The target is the molybdopterin synthase sulfur carrier subunit from Bacteroidota.

Target sequence: MEIKVISFGQIAEITGKEFMVEATDLNSLKLFLIQKFPELSDRKFAFAVNKKLVQENVILDQNDVVALMPPYSGG

Starting minibinder sequence: DDELERAVNFAESEADFEAALSIAISDFLKKEKGSRREKRKVIRLVRKFIRKIKKSNALSDKTKSWMIGILKEIIERLKELLQ

In silico complex, binder last:
Amino acid sequence: MEIKVISFGQIAEITGKEFMVEATDLNSLKLFLIQKFPELSDRKFAFAVNKKLVQENVILDQNDVVALMPPYSGG
Amino acid sequence: DDELERAVNFAESEADFEAALSIAISDFLKKEKGSRREKRKVIRLVRKFIRKIKKSNALSDKTKSWMIGILKEIIERLKELLQ
């Protein structure tokens, strides 16, 4: 199942602005990102899925789009 | 009736601004393939959102910079599509 990913900020300089990943949930998407882009292994990200900033694992659907953003530490 | 416009107009708390940001990202994704008019509307609303963030007393400077950086990038990408 391929998920469209849109990256912002310095993350886009590593991954490109848009790309596809094969994932069924956000945690598996994170693992794929580290495998494909090893420079990301020590970085934190903020994620948005379906109009929500998410901090927990979520199940992804083939129509979902994931946004990768630099880390956000608010609360 | 615009979800983004309402979110921007009524944002007061940090949580309100986080929700509005998530809506702005969603609108960008939907309108990336939309009409030129739709793209310009998102640009106007995101610019309004940036101004409101700058004036807010509910957000730290670090949070403002983070949100504004993302919103400016949305504007730039939409402007590129309009060229």

All structures and binding outcomes here are computed predictions, not measurements.

Is the binder change R77→Q predicted to weaken or strengthen binding to the target? It weakens predicted binding greatly. In the starting design, R77 on helix 4 hydrogen-bonds to the backbone of target S7 and lies against target F8 and K17, despite sharing the lysine's positive charge. With glutamine, the binder cannot be placed reliably, which suggests that arginine's reach outweighs the repulsion. The starting design remains the baseline, the best design so far, against which each step is judged.

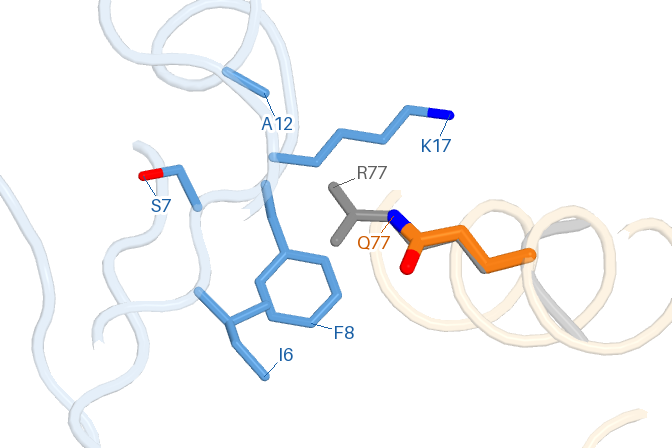
R77→Q near target S7, F8 and K17, with the old side chain gray, the new one orange and target residues blue. Dashes in these pictures mark polar contacts in a single prediction; the text counts only contacts that most of the models share.

Does the N57→D variant count as a gain, a loss or neutral for predicted binding? Neutral. Position 57 sits in a binder loop, and neither asparagine nor aspartate keeps in contact with the target, so the added negative charge probably has little to act on. The baseline keeps N57.

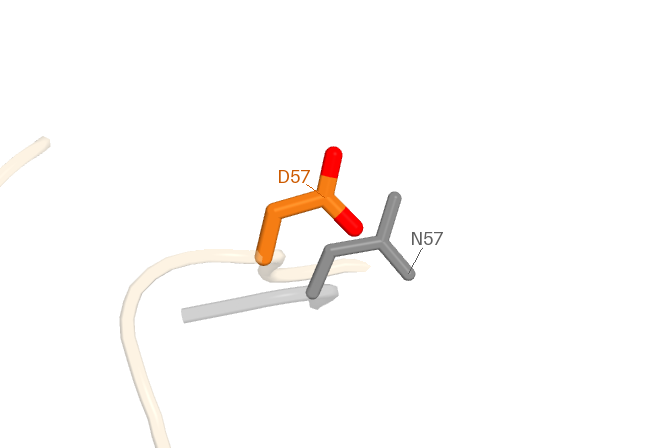
N57→D, with no target residue close enough to draw.

With L29→K, is modelled binding increased, decreased or unchanged? Decreased. L29, on binder helix 2, rests against target I6 and V65, whereas the lysine variant has no dependable binding pose. A likely reason is that these hydrophobic side chains offer a charged amine nothing in return for the water it would shed. Leucine stays.

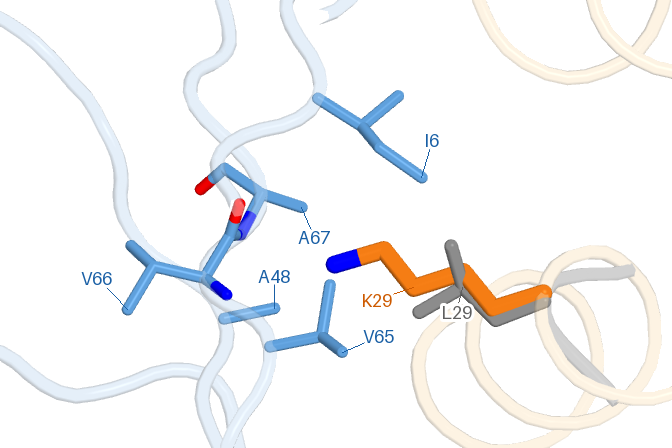
L29→K beside target I6, A48, V65 and A67.

After E18→D and E73→I together, is the binder expected to hold the target more or less avidly? Much less avidly, it seems. Binder E18, on helix 2, touches target L53 and hydrogen-bonds to target Y72. Binder E73, on helix 4, lies against target F8 and hydrogen-bonds to the backbone of target G9. The variant's placement is uncertain. Aspartate may be too short for the first bond, and isoleucine's side chain cannot make the second, but this step cannot divide the blame. Neither change is kept.

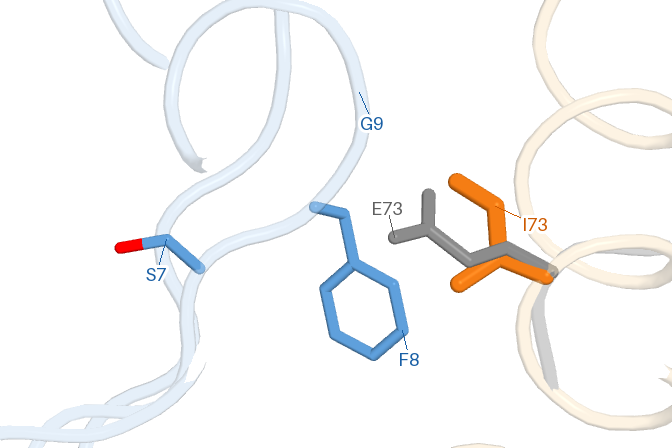
E73→I beside target S7, F8 and G9.

Does S22→G push the predicted affinity up or down? Up. S22, on binder helix 2, sits against target K51 and hydrogen-bonds to the backbone of target L53. Glycine gives up that bond and only grazes target K51 and K52, while binder E3 gains packing against K51. Removing the side chain may let the helix settle more comfortably against this target loop, a benefit that could outweigh a hydrogen bond. G22 joins the baseline.

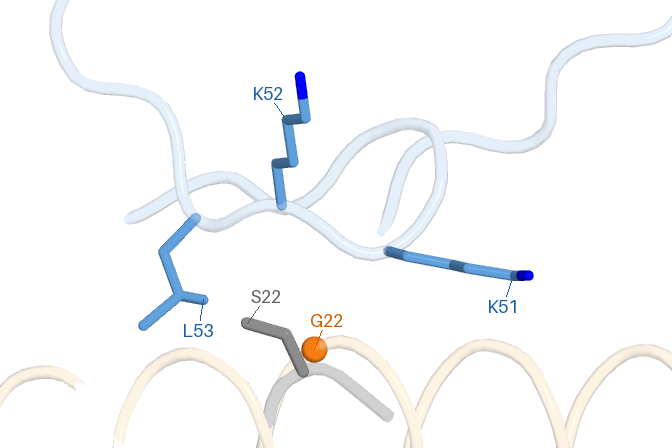
S22→G next to target K51, K52 and L53.

Does I25→Y weaken or strengthen computed binding? It weakens it sharply. I25, on binder helix 2, meets target M69, pairing two nonpolar side chains. With tyrosine, no trustworthy arrangement of the complex emerges. The long, rigid ring and its hydroxyl probably fit poorly where the helix faces the target's strands. The change is dropped.

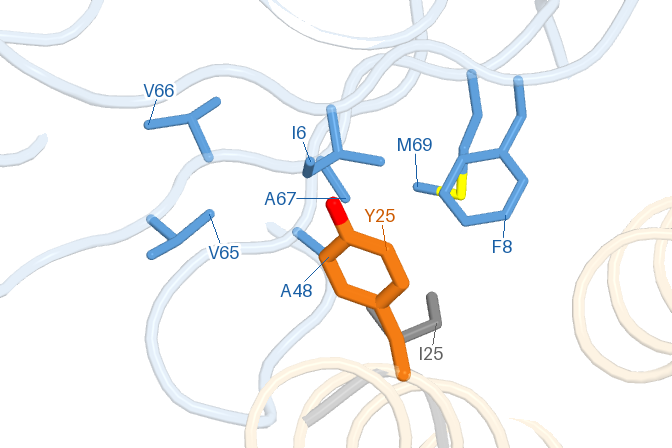
I25→Y among target F8, A48, A67 and M69.

For predicted binding, is E73→K a gain, a loss or neutral? A large loss. Binder E73 leans on target F8 and hydrogen-bonds to the G9 backbone, and the lysine variant cannot be positioned with confidence. Glutamate's side chain can accept a hydrogen bond from a backbone amide, which lysine's cannot. A need for an acceptor here would also fit the earlier paired step containing isoleucine. E73 stays.

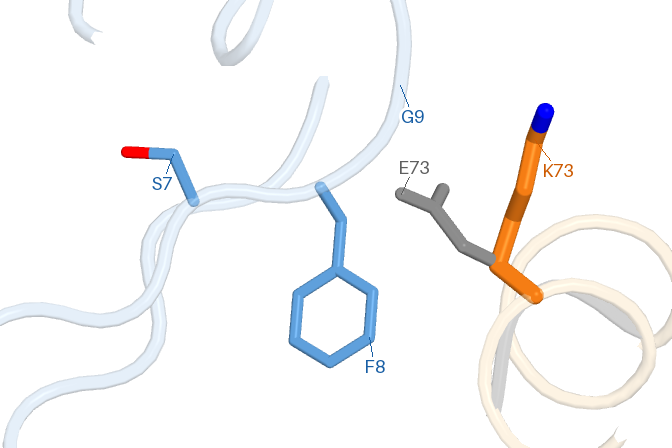
E73→K beside target S7, F8 and G9.

Is predicted binding increased, decreased or unchanged by W66→F? Greatly decreased. W66, on binder helix 4, nestles among target A46, L53, M69 and Y72 and hydrogen-bonds to the backbone of target P70. Phenylalanine leaves the pose unresolved. Although still aromatic, it covers less surface and lacks tryptophan's ring NH, and either difference could account for the loss. The baseline keeps W66.

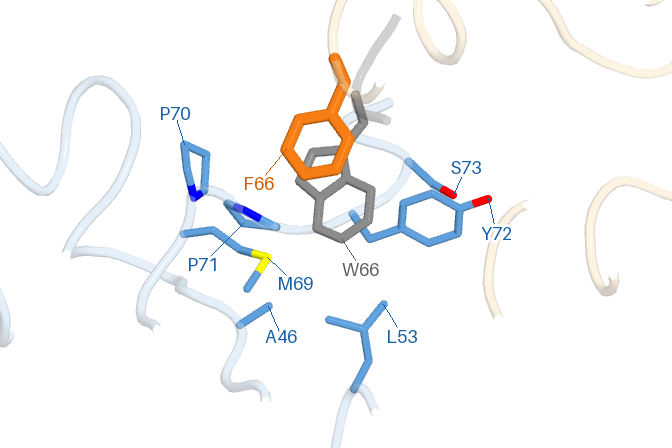
W66→F among target A46, L53, M69, P70 and Y72.

After I70→Y, does the modelled binder hold the target more or less avidly? Far less avidly, it appears. I70, one turn along helix 4 from W66, fits against target F8 and M69, while the tyrosine variant finds no convincing placement. As at binder position 25, the space beside M69 seems to suit a compact aliphatic side chain better than a large ring with a polar tip. Isoleucine is retained.

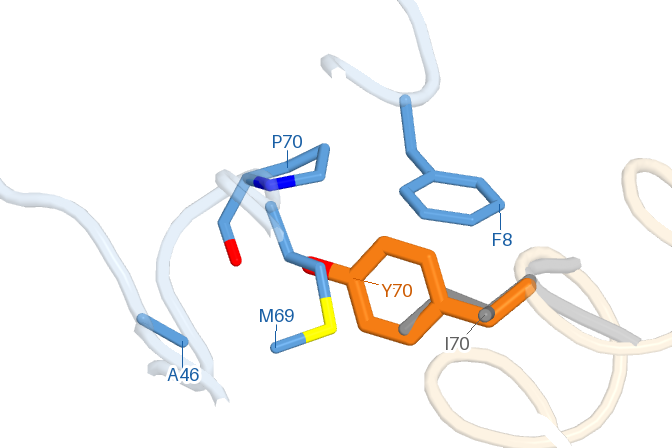
I70→Y near target F8, A46, M69 and P70.

Which way does S26→G move the expected affinity, up or down? Up. S26, a turn from G22 on binder helix 2, presses on target K51, which glycine merely brushes. Elsewhere, binder I25 gains contact with target A48, and binder E3 loses its packing against K51. Trimming this face of the helix plausibly makes room for the target loop and lets I25 sit closer to the strands. The baseline now carries both G22 and G26.

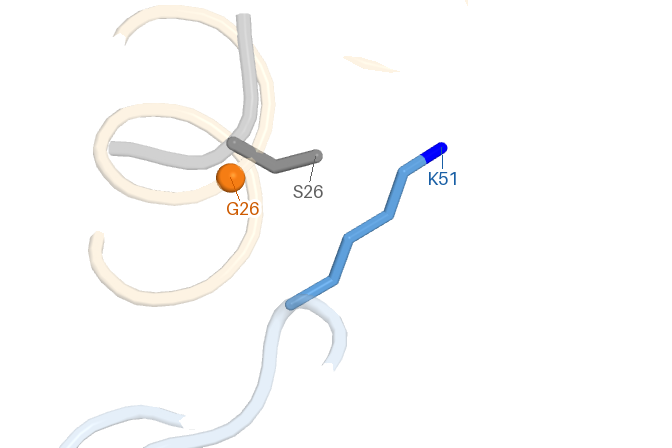
S26→G next to target K51.

Is K62→V expected to weaken or strengthen binding? It weakens predicted binding considerably. In the baseline, K62 on binder helix 4 lies against target S73, but with valine the pose becomes unreliable. The short, beta-branched valine may fail to reach the target, and it is also less suited to a helix than lysine. That modest contact alone hardly explains so large a drop. K62 stays.

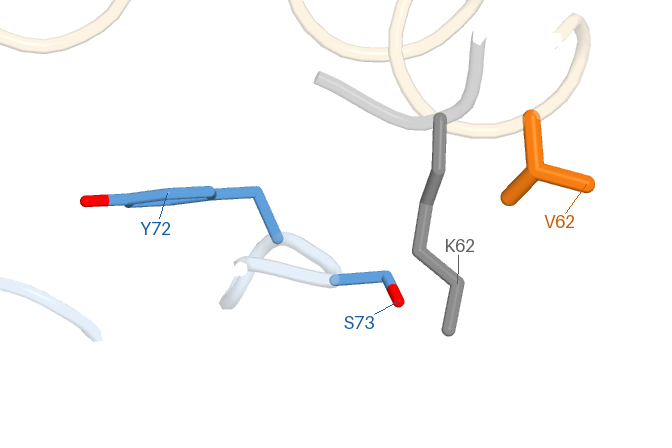
K62→V beside target Y72 and S73.

Should I23→G be called a gain, a loss or neutral for modelled binding? A large loss. At this position on binder helix 2, isoleucine and glycine alike only skim target K51, so direct contact does not explain the result. However, binder I25 loses its contact with target A48. Another glycine alongside G22 and G26 may make the helix too flexible, or remove support within the binder's own fold. The change is discarded.

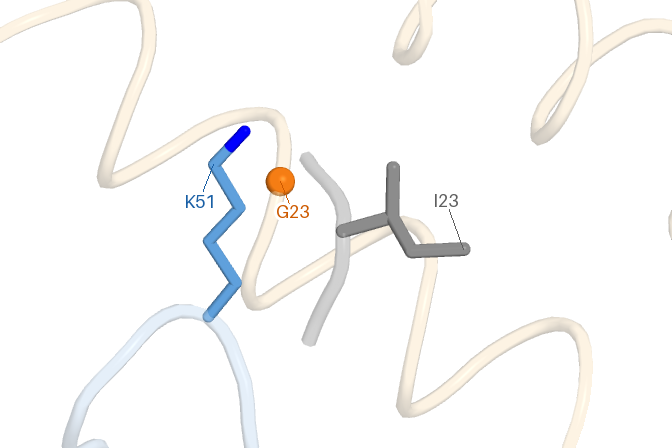
I23→G near target K51.

Does K62→R leave computed binding increased, decreased or unchanged? Essentially unchanged. The binder's lysine touches target S73, and arginine touches the neighboring Y72 instead. Set beside the valine result, this suggests that a long, positively charged side chain that suits a helix serves here, whichever loop residue it meets. With no clear advantage to arginine, the baseline keeps lysine.

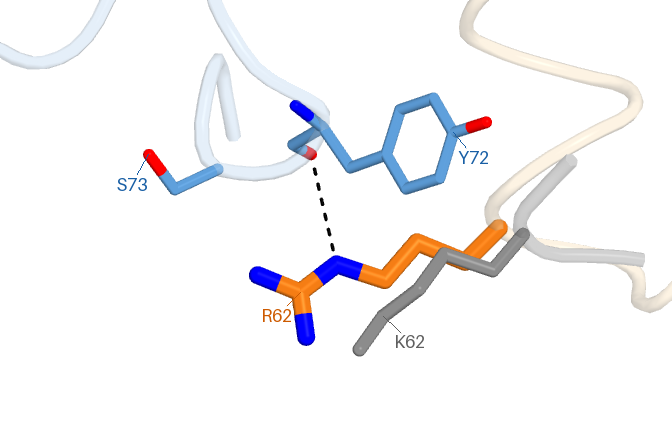
K62→R beside target Y72 and S73.

After D1→S, is the binder predicted to bind more or less avidly? More avidly, it seems. Neither residue at the binder's N-terminus makes lasting contact with the target. A salt bridge does appear elsewhere, between binder K31 and target E18, but the contacts do not show how position 1 would bring that about. Any effect is presumably indirect. S1 is carried forward.

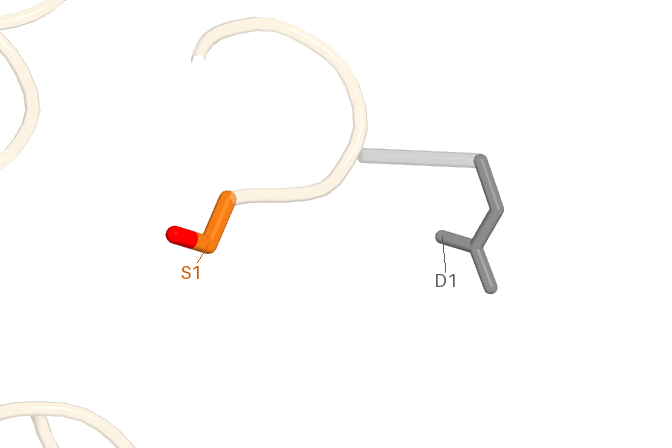
D1→S, with no target residue near enough to show.

Do W66→F and R77→Q together push the modelled affinity up or down? Far down. In the baseline, binder W66 contacts target A46, L53, M69, P71 and Y72 and hydrogen-bonds to the P70 backbone. Binder R77 bonds to the backbone of target S7 and lies along target K17. With both replaced, there is no credible pose. Each change is damaging alone in earlier steps, and the gains made since do not appear to cover for losing both. Neither is adopted.

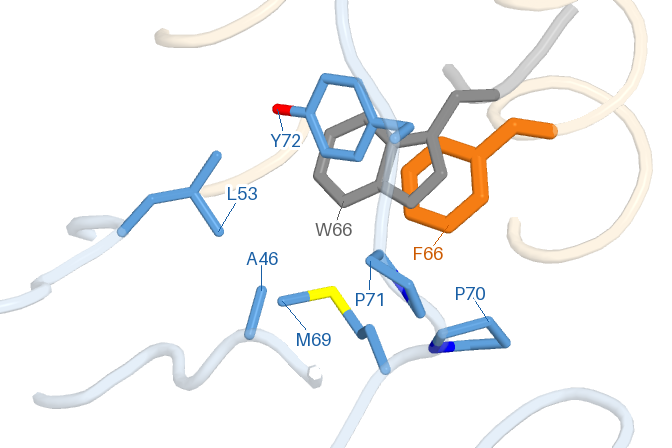
W66→F near target L53, M69, P70, P71 and Y72.

Do L21→M and G34→L together weaken or strengthen predicted binding? They strengthen it. On binder helix 2, L21 scarcely reaches target L53, whereas the longer, more flexible methionine settles against it. Position 34, in a binder loop, has no consistent target contact as glycine or leucine. Better hydrophobic packing at 21 is a tempting explanation, but an effect of L34 on the loop cannot be excluded, since neither is tested alone. Both enter the baseline.

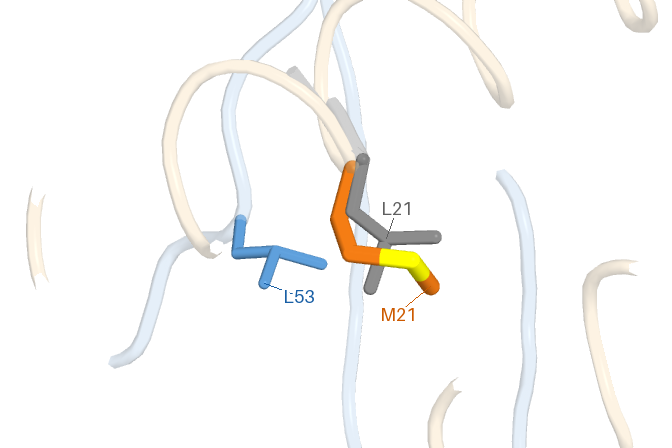
L21→M next to target L53.

Is the I74→Q variant a gain, a loss or neutral for expected binding? A heavy loss. I74, on binder helix 4, rests on target F8. With glutamine, the binder adopts a different pose, in which position 74 meets target L53 instead. A polar amide is probably a poor partner for the F8 ring, and the shift suggests that this hydrophobic contact helps set the binder's orientation. I74 stays.

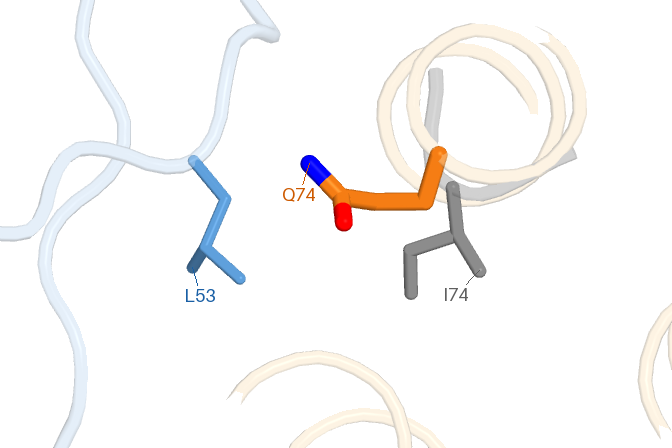
I74→Q with target L53.

With I23→L, is predicted binding increased, decreased or unchanged? About unchanged. Leucine at binder position 23 makes fuller contact with target K51 than isoleucine does, without a clear benefit. Taken with the glycine result, this suggests that a substantial side chain here matters more for supporting the binder's helix than for touching the target. The baseline keeps I23.

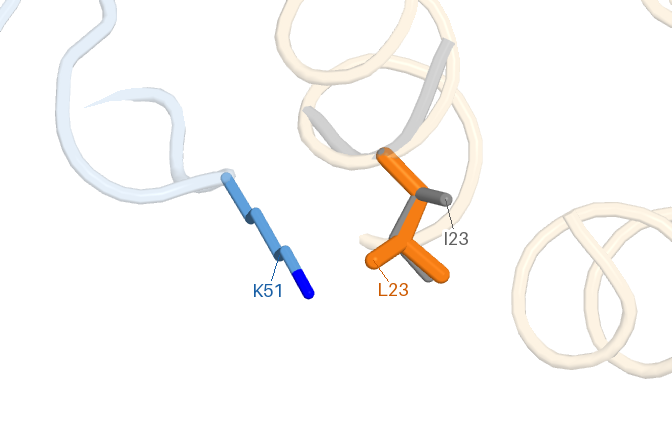
I23→L near target K51.

After L29→K and R77→M, is the binder expected to bind more or less avidly? Much less avidly, it seems. In the baseline, binder L29 sits among target I6, V65 and A67, and binder R77 meets target K17 and the S7 backbone. The variant docks differently, with K29 against target Y72 and M77 making no stable target contact. Lysine at 29 is already unfavorable alone, and methionine cannot reproduce arginine's hydrogen bonding, so both may contribute, in unknown shares. Neither is kept.

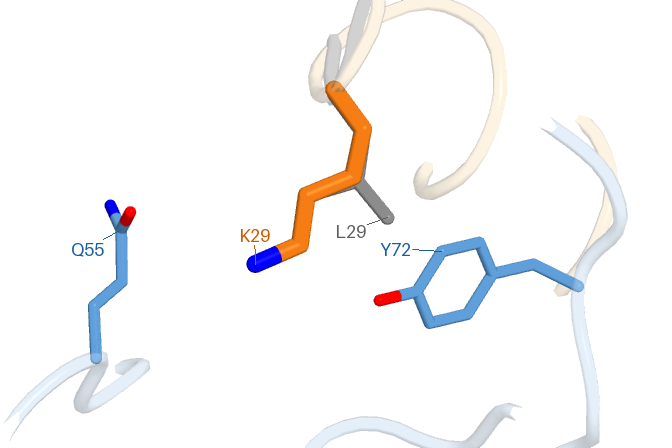
L29→K with target Q55 and Y72.

The best design overall carries D1→S, L21→M, S22→G, S26→G and G34→L. It is predicted to bind far better than the starting design, and its interface is modelled with confidence.

Final sequence: SDELERAVNFAESEADFEAAMGIAIGDFLKKEKLSRREKRKVIRLVRKFIRKIKKSNALSDKTKSWMIGILKEIIERLKELLQ

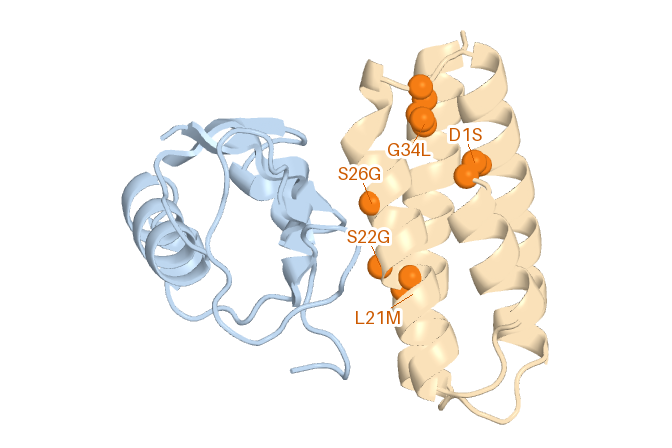
The whole final complex, with the target pale blue, the binder pale orange and side chains that differ from the start as orange spheres.

For this target, the predictions favor a binder that covers the hydrophobic face of the strands with closely fitting nonpolar side chains from helices 2 and 4. Binder I25 meets target A48 and M69, binder L29 covers target I6, V65 and A67, and binder F28, I70 and I74 gather around target F8. Binder M21 adds contact with target L53, though its benefit is seen only together with L34.

Around that core, the predictions favor side chains that hydrogen-bond to the target's backbone: tryptophan at 66 to P70, glutamate at 73 to G9 and arginine at 77 to S7. Facing the target's K51 loop, glycine is preferred to serine at binder positions 22 and 26. Neighboring position 23 does well with isoleucine or leucine, and position 62 with lysine or arginine.

The binder changes to avoid, on these predictions, are tyrosine at 25 or 70, lysine at 29 or 73, glutamine at 74 or 77, phenylalanine at 66, valine at 62 and glycine at 23. Most of them appear to crowd the hydrophobic core, put a polar group into it, or give up a hydrogen bond to the target's backbone.